Biochemist: The target is the HigA family addiction module antidote protein from Pedobacter: MKRHNGPHINPGELLRDEVIQERGLTIEEGAILLGISTDELNKIYCGENLITKQIAIKISQVFGGNSELWIRIQNSFLNGATT

The starting antibody Fv, numbered sequentially along each chain, is: VH: QVQLVQSGAEVKKPGSSVKVSCKASGGISILRIVSWVRQAPGQGLEWMGWIYRYNGQTNYAQKFQGRVIITADESSNTAYMELNSLKSEDTAVYYCAKIRLILSDSSDYYLWSYAGIWGQGTMVTVSS VL: DIVLTQTPLSLPVSLGDQASISCRSSQSLVDDDGYSALHWYLQKPGQSPKLLIYKVSNRASGVPDRFSGSGSGTDFTLKISRVEAEDLGVYFCSQQDGSLPATFGAGTKLELK

The two are predicted to dock like this:
Amino acid sequence: MKRHNGPHINPGELLRDEVIQERGLTIEEGAILLGISTDELNKIYCGENLITKQIAIKISQVFGGNSELWIRIQNSFLNGATT
Amino acid sequence: QVQLVQSGAEVKKPGSSVKVSCKASGGISILRIVSWVRQAPGQGLEWMGWIYRYNGQTNYAQKFQGRVIITADESSNTAYMELNSLKSEDTAVYYCAKIRLILSDSSDYYLWSYAGIWGQGTMVTVSS
Amino acid sequence: DIVLTQTPLSLPVSLGDQASISCRSSQSLVDDDGYSALHWYLQKPGQSPKLLIYKVSNRASGVPDRFSGSGSGTDFTLKISRVEAEDLGVYFCSQQDGSLPATFGAGTKLELK
């Protein structure tokens, strides 16, 4: 059974808090591991940039988990945040 | 080291309102989901609602719908819970809690939540 | 609403005893991925609740390995292999997800004989 009644969370905040900071990594270290600039990662954290499929795949390759989860969270956020 | 610090105890008359604050300190300003739970004297815990500070999304328990207002101020890293039309049955300790989300390994699921860090509690007494 | 029934409501122990606390849910807590959103909290006298175990069996940071959780579906258990004085207080099970109103068990008071 899917659980849909939680908040429509900015996936960038989840990446920052539950993946990168949870592992004790700085934004600079996270950006290096993901193969993107620190500026790009900061924009993802703030919700200014989307997590692309390519970035979601890198997150899964580096930190584990299912890359499609990030896209689903993002779609939920984009659809829910406007209401 | 993360701490949630709540405002002090309050004594209120029936029919009035109370607004309890919850301020995060120690570097957790980027965790943005706050839940409110209360505990009447000698009773268990009762969930009231949560707020997602990023955009103000809220969810309230049906019992409190229409009486509770949960808000947040990003600039002060503070969340608030206001309970209106107070009754003697609202006498309780009110807690704020930081909600953790656990990412699922499945593409279909991300909604695992629990209250990871709790404030110290705020006693609200409603009496004539 | 999902009702969580804890047993026993009071559990007198001596220090060093093993303790076992049961939580039974009125509905299955198993999600589509086979996991259950069942958590355990400890509330010591005069303190706020603190997370012990999340998602049935995962210890929160800083929680000693003498605490273990198990169970699935509707039946869940918290065990303490050797009770220490700092473990005394009230234990709550909880289900807290976005699908249903969050609910808590009534609590189990772990106290000295």
């Amino acid at each position: 059974m899917k659980r849909h009644n939680g908040p429509h969370i900015n996936p960038g905040e989840l990446l920052r808090d539950e993946v990168i900071q949870e592992r004790g990594l700085t934004i600079e270290e996270g950006a290096i591991l993901l193969g993107i600039s620190t500026d790009e990662l900061n924009k993802i954290y703030c919700g200014e940039n989307l997590i692309t499929k390519q970035i979601a795949i890198k997150i899964s390759q580096v930190f584990g988990g299912n890359s499609e989860l990030w896209i689903r969270i993002q779609n939920s956020f984009l659809n829910g945040a406007t209401t | 080291q993360v701490q949630l610090v709540q405002s002090g105890a309050e004594v209120k008359k029936p029919g009035s309102s109370v607004k309890v604050s919850c301020k995060a300190s120690g570097g957790i300003s980027i965790l943005r989901i706050v839940s409110w739970v209360r505990q009447a004297p000698g009773q268990g815990l009762e969930w009231m609602g949560w707020i997602y500070r990023y955009n103000g999304q809220t969810n309230y328990a049906q019992k409190f719908q229409g009486r509770v207002i949960i808000t947040a101020d990003e600039s002060s890293n503070t969340a608030y819970m206001e309970l209106n039309s107070l009754k003697s049955e609202d006498t309780a300790v009110y807690y704020c809690a930081k909600i953790r989300l656990i990412l699922s390994d499945s593409s279909d699921y991300y909604l695992w939540s629990y209250a990871g860090i709790w404030g110290q509690g705020t006693m609200v007494t409603v009496s004539s | 609403d999902i009702v969580l029934t804890q047993t026993p409501l009071s559990l007198p122990v001596s220090l060093g005893d093993q303790a076992s606390i049961s939580c039974r849910s009125s509905q299955s807590l198993v999600d589509d991925d086979g996991y259950s959103a069942l958590h355990w909290y400890l509330q010591k006298p005069g303190q706020s609740p603190k997370l012990l175990i999340y998602k049935v069996s995962n210890r929160a940071s800083g929680v000693p390995d003498r605490f273990s959780g198990s169970g699935s579906g509707t039946d869940f258990t918290l065990k303490i292999s050797r009770v220490e004085a700092e473990d005394l207080g009230v234990y709550f099970c909880s289900q807290q997800d976005g699908s249903l109103p969050a609910t808590f068990g009534a609590g189990t008071k772990l106290e000295l004989k």

Structural biologist: All structures and outcomes here come from comparing computed models, not from measurements.

Biochemist: Following heavy L to F at position 101 and D to P at position 108, how does binding compare with the start?

Structural biologist: It is predicted to be better, so this mutant becomes the parent sequence. Heavy L101 lies against target I9 and L14; the broader ring keeps both and reaches E18. Heavy D108 only grazes target R72, whereas P108 hydrogen-bonds to it through its backbone. Either replacement could be responsible.

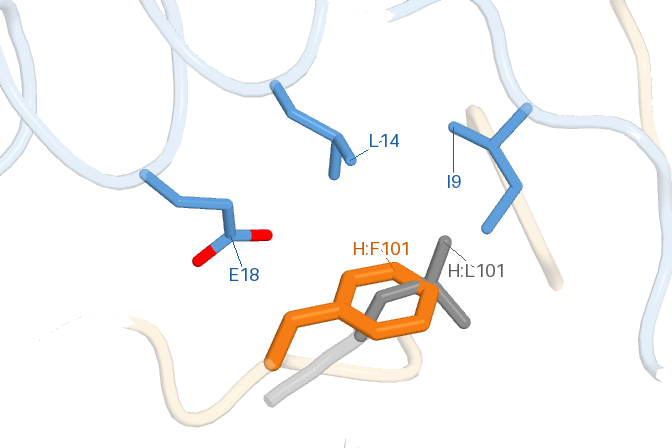
Heavy L to F at position 101, with the old side chain gray, the new one orange, and target I9, L14 and E18 blue. Throughout, dashed lines are the polar contacts of just the one model drawn; only those that persist from model to model count as bonds in the text.

Biochemist: Is it favourable to combine heavy Y to E at position 54, heavy F to I at position 101 and light D to E at position 31?

Structural biologist: No, the prediction is unfavourable. Heavy E54 gives up contact with target F77 and, though it bonds to N10, brings negative charge near E13. Heavy I101 falls short of target E18. These costs may outweigh the salt bridge light E31 gains with target R3.

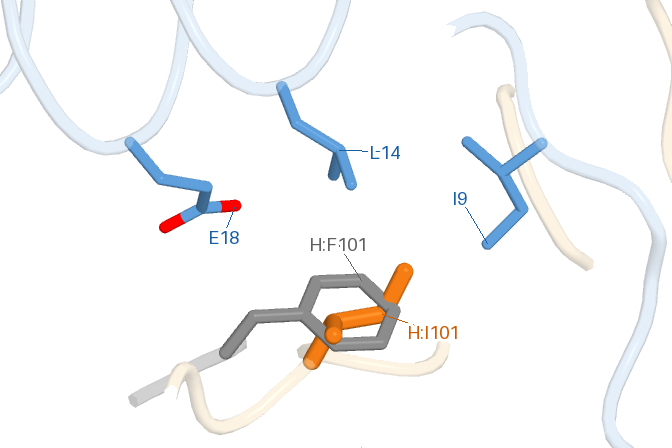
Heavy F to I at position 101, beside target I9, L14 and E18.

Biochemist: Does heavy R to L at position 32 make a stronger binder or a weaker one?

Structural biologist: A stronger one in the models, and it becomes the parent sequence. This CDR-H1 residue trades salt bridges with target D17 and E18 for packing against E13. I infer that a compact hydrophobic side chain suits the spot, since salt bridges do not always repay the cost of stripping water from a charge.

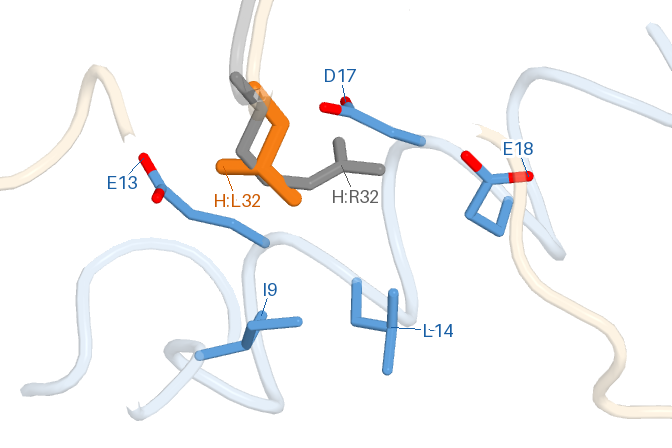
Heavy R to L at position 32, among target I9, E13, L14, D17 and E18.

Biochemist: Do heavy I to T at position 28 and I to N at position 30 weaken binding?

Structural biologist: No, predicted binding looks unaffected, and the parent sequence stays. Both isoleucines only skim the target, while heavy T28 and N30 hydrogen-bond to target Q21 and D17, respectively. Such peripheral bonds may offer little over bonds to water.

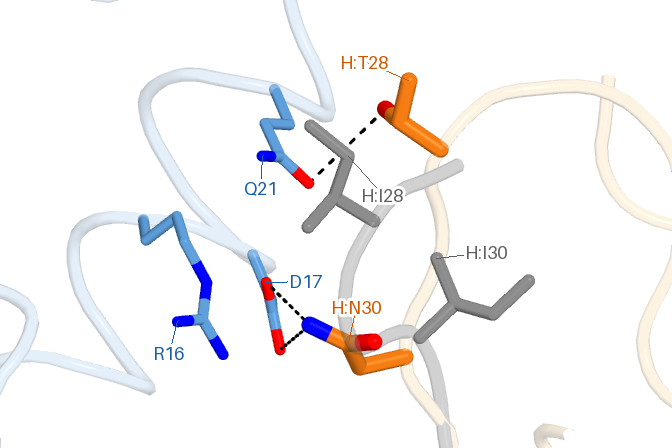
Heavy I to T at position 28 and I to N at position 30, near target R16, D17 and Q21.

Biochemist: With heavy W to Y at position 50 and F to M at position 101, does the mutant hold on as well?

Structural biologist: No, it is expected to hold on less well. Heavy Y50 still meets target P7, and heavy M101 still meets target I9, L14 and E18, so their own contacts don't explain it. Nearby losses may matter: heavy Y52 stops packing against target H8, as do heavy R100 and L103 against target E18.

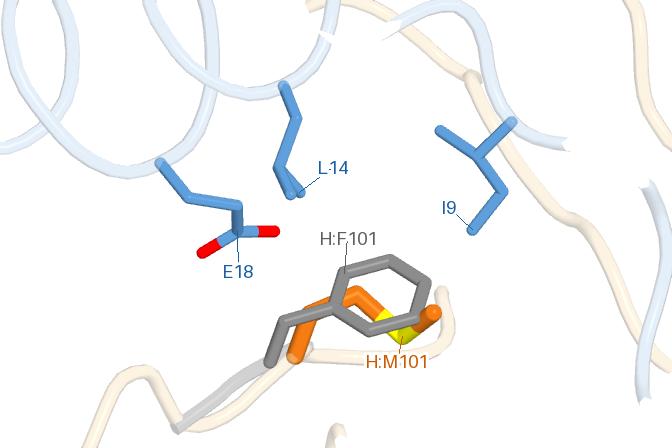
Heavy F to M at position 101, with target I9, L14 and E18.

Biochemist: After heavy I to N at position 30, L to I at position 31 and Q to E at position 57, how does binding compare?

Structural biologist: It is modelled as comparable, so the mutant is set aside. On the heavy chain, position 30 remains at the fringe, position 31 has no lasting target contact either way, and position 57 still rests on target P7.

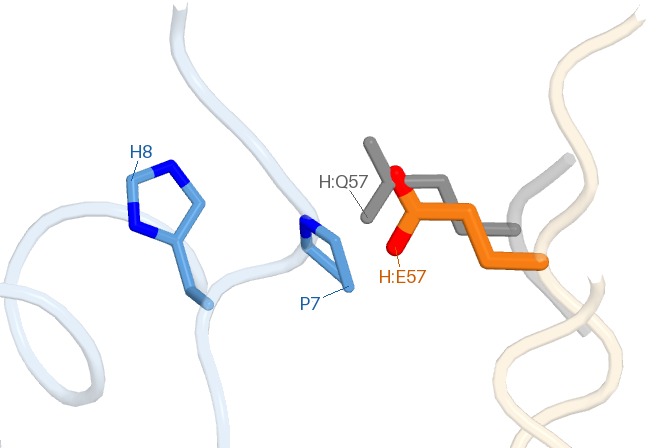
Heavy Q to E at position 57, beside target P7 and H8.

Biochemist: Are heavy I to Q at position 28 and W to V at position 50 favourable together?

Structural biologist: No, they are computed to be unfavourable. Heavy Q28 gains a hydrogen bond to target Q21, but the small heavy V50 loses target P7. Heavy Y52 also lets go of target H8, I9 and N10, suggesting that the tryptophan supports its CDR-H2 neighbour.

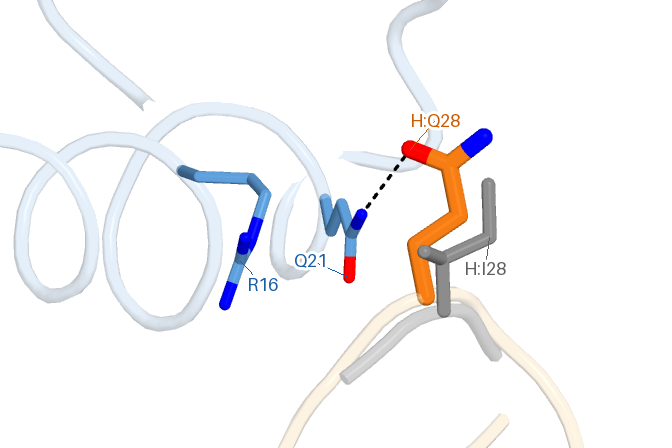
Heavy I to Q at position 28, near target R16 and Q21.

Biochemist: Is the mutant with light A to S at position 37 and D to Q at position 97 stronger or weaker?

Structural biologist: Neither; its predicted binding is equivalent, and it is not kept. Target R3 loses a salt bridge with light D97 and a glancing contact with light A37, so that bridge appears dispensable.

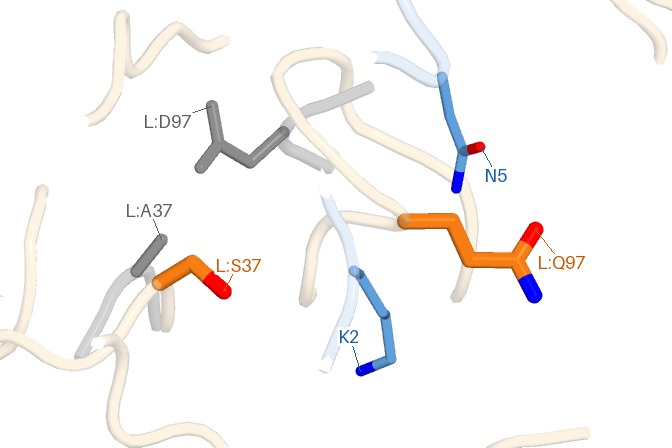
Light D to Q at position 97 and A to S at position 37, with target K2 and N5 and the old binder overlaid on the new pose.

Biochemist: Does heavy Q to E at position 57 alone weaken binding?

Structural biologist: No, modelled binding looks unchanged, and the parent sequence stands. The two similarly shaped side chains both lie against target P7, and the added charge finds no new partner.

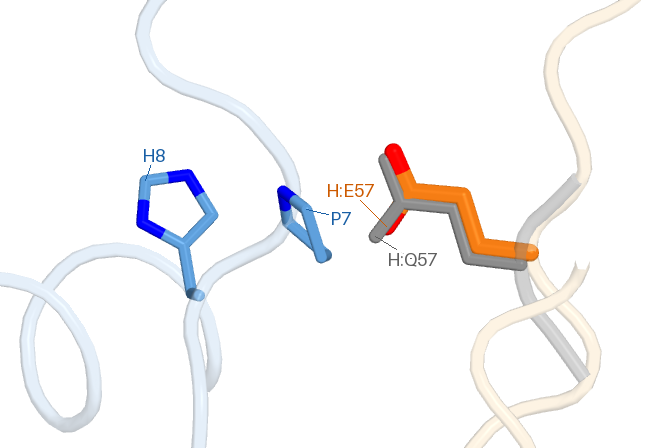
Heavy Q to E at position 57, with target P7 and H8.

Biochemist: With heavy I to N at position 30, Q to E at position 57 and W to Y at position 112, does it still hold on as well?

Structural biologist: Yes, and even better by prediction, so all three enter the parent sequence. Heavy N30 settles against target D17, heavy E57 adds hydrogen bonds to target H8, and heavy Y112 largely withdraws from target R3. The first two replacements were in neutral mutants earlier, which points to Y112 or the combination, but nothing isolates it.

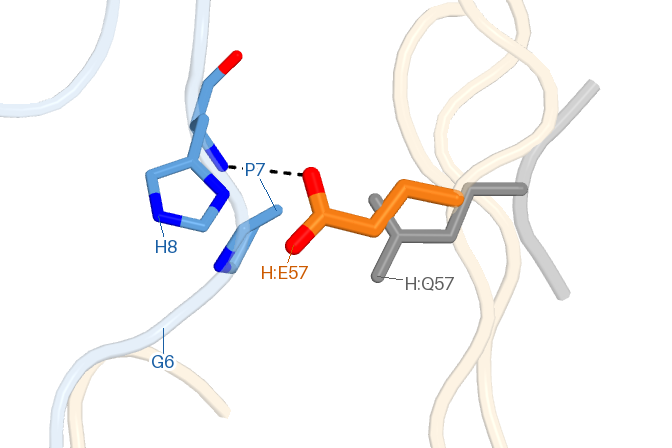
Heavy Q to E at position 57, alongside target G6, P7 and H8.

Biochemist: Following heavy Y to L at position 52, F to I at position 101 and P to R at position 108, how does it compare?

Structural biologist: It is predicted to bind far worse. Heavy Y52 touches target P7, H8 and I9 and bonds to N10 and E13; leucine keeps only P7. Heavy I101 retains only target L14, and heavy R108 loses the backbone bond to target R72. Three sites erode at once, so the blame cannot be divided.

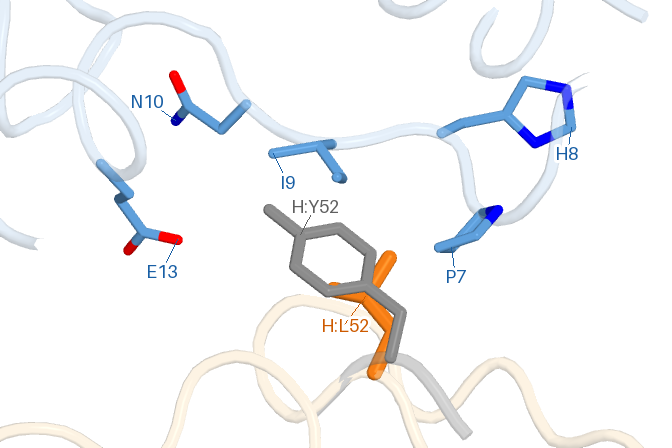
Heavy Y to L at position 52, with target P7, H8, I9, N10 and E13.

Biochemist: Is heavy Y to F at position 54 favourable alongside light D to G at position 97 and G to T at position 98?

Structural biologist: The prediction is neutral, and none is carried forward. Heavy F54 keeps target E13 and adds F77. Light G97 loses a hydrogen bond to target H4, light position 98 stays marginal, and CDR-L1 loses contacts with target M1 and R3. Gains and losses may cancel.

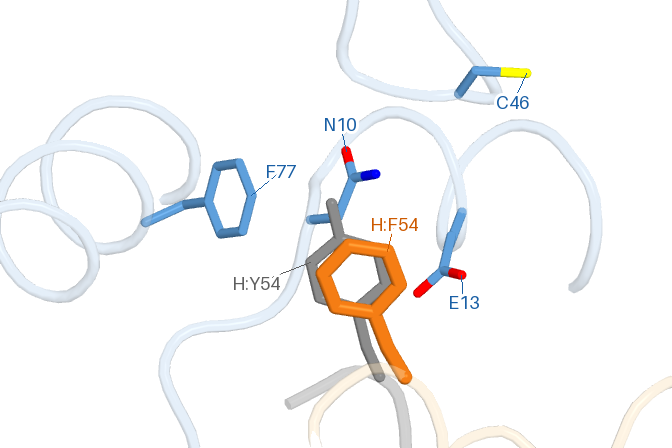
Heavy Y to F at position 54, among target N10, E13, C46 and F77.

Biochemist: Which describes heavy L to I at position 32 with Y to V at position 52: stronger or weaker?

Structural biologist: Stronger, as modelled, and both join the parent sequence. Heavy I32 keeps target E13 and D17 and adds hydrophobic I9 and L14. Heavy V52 retains target P7 and I9 but loses H8 and the tyrosine's hydrogen bonds, while heavy Y54 and N55 gain bonds to the target backbone. Better packing plausibly helps, though neither replacement is tested alone.

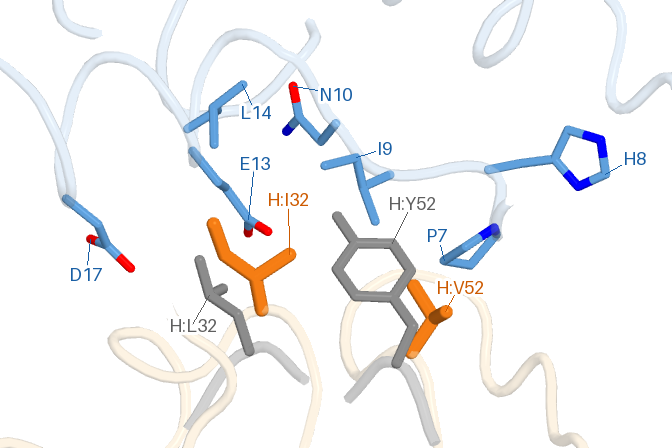
Heavy Y to V at position 52 and L to I at position 32, with target P7, I9, E13, L14 and D17.

Biochemist: Does heavy F to W at position 101 weaken binding?

Structural biologist: No, computed binding looks unaffected, so phenylalanine stays. Tryptophan covers the same target I9, L14 and E18 and keeps the backbone bond to E18. The larger ring apparently fits without adding anything.

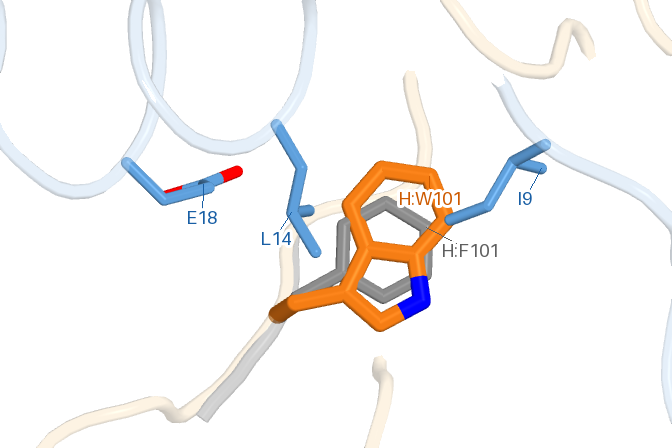
Heavy F to W at position 101, beside target I9, L14 and E18.

Biochemist: With heavy N to G at position 30 and I to R at position 32, does it hold on as well as before?

Structural biologist: No, its predicted hold is far weaker. Heavy G30 loses only faint contacts. Heavy R32 forms salt bridges with target D17 and E18, but abandons I9 and L14 and sits near positively charged R16. That fits the earlier gain from removing this arginine, although glycine may also loosen the loop.

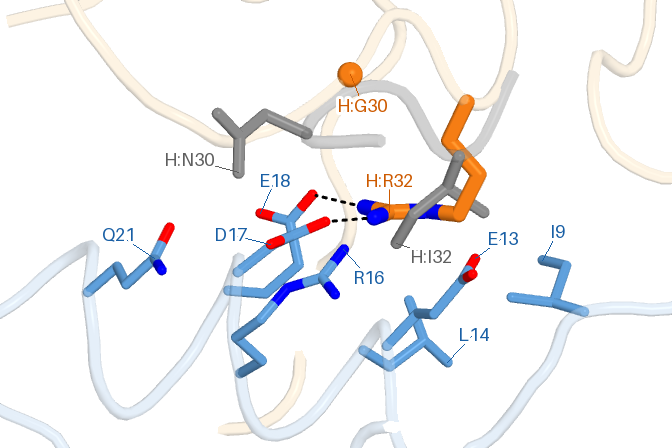
Heavy I to R at position 32 and N to G at position 30, with target I9, L14, R16, D17 and E18.

Biochemist: Following heavy F to M at position 101 alone, how does binding compare?

Structural biologist: It is expected to be worse than in the parent sequence. Methionine keeps target L14 but loses I9 and E18, including the backbone bond. A flexible chain probably covers this patch less well than a flat ring.

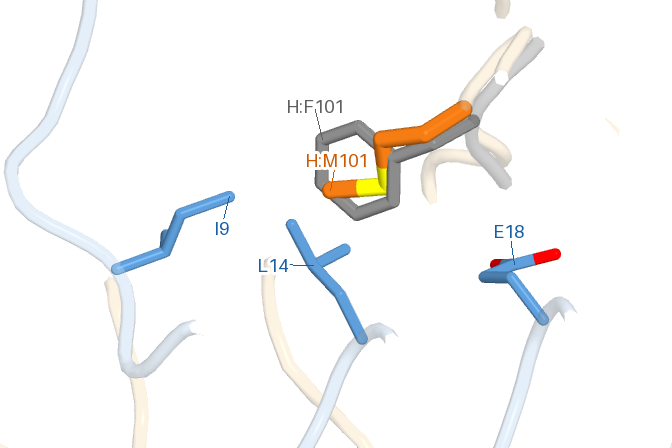
Heavy F to M at position 101, near target I9, L14 and E18.

Biochemist: Which design is best overall?

Structural biologist: The one carrying heavy N30, I32, V52, E57, F101, P108 and Y112, predicted to bind far better than the start: VH: QVQLVQSGAEVKKPGSSVKVSCKASGGISNLIIVSWVRQAPGQGLEWMGWIVRYNGETNYAQKFQGRVIITADESSNTAYMELNSLKSEDTAVYYCAKIRFILSDSSPYYLYSYAGIWGQGTMVTVSS VL: DIVLTQTPLSLPVSLGDQASISCRSSQSLVDDDGYSALHWYLQKPGQSPKLLIYKVSNRASGVPDRFSGSGSGTDFTLKISRVEAEDLGVYFCSQQDGSLPATFGAGTKLELK

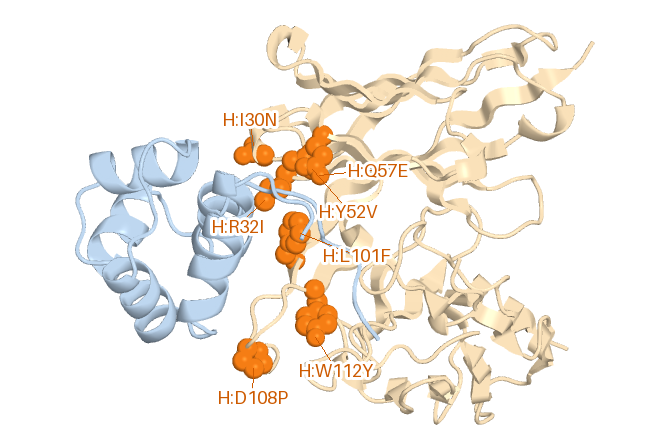
The whole final complex, with the target pale blue, the binder pale orange and side chains that differ from the start as orange spheres.

Biochemist: What does this target want from a binder?

Structural biologist: The predictions favour hydrophobic cover over target I9 and L14, from an aromatic ring at heavy 101 and a branched aliphatic side chain at heavy 32. Around target P7 and H8, the best model uses heavy W50, V52 and a hydrogen-bonding E57. Heavy R100 pairs with target E18 and E22, and the backbone around heavy P108 engages target R72.

They argue against arginine at heavy 32 and methionine at heavy 101. Less certainly, because these came with other replacements, they disfavour isoleucine at heavy 101, a smaller residue at heavy 50, an acid at heavy 54 and arginine at heavy 108. Extra polar contacts at the rim bring little predicted benefit, so preserve the central packing first.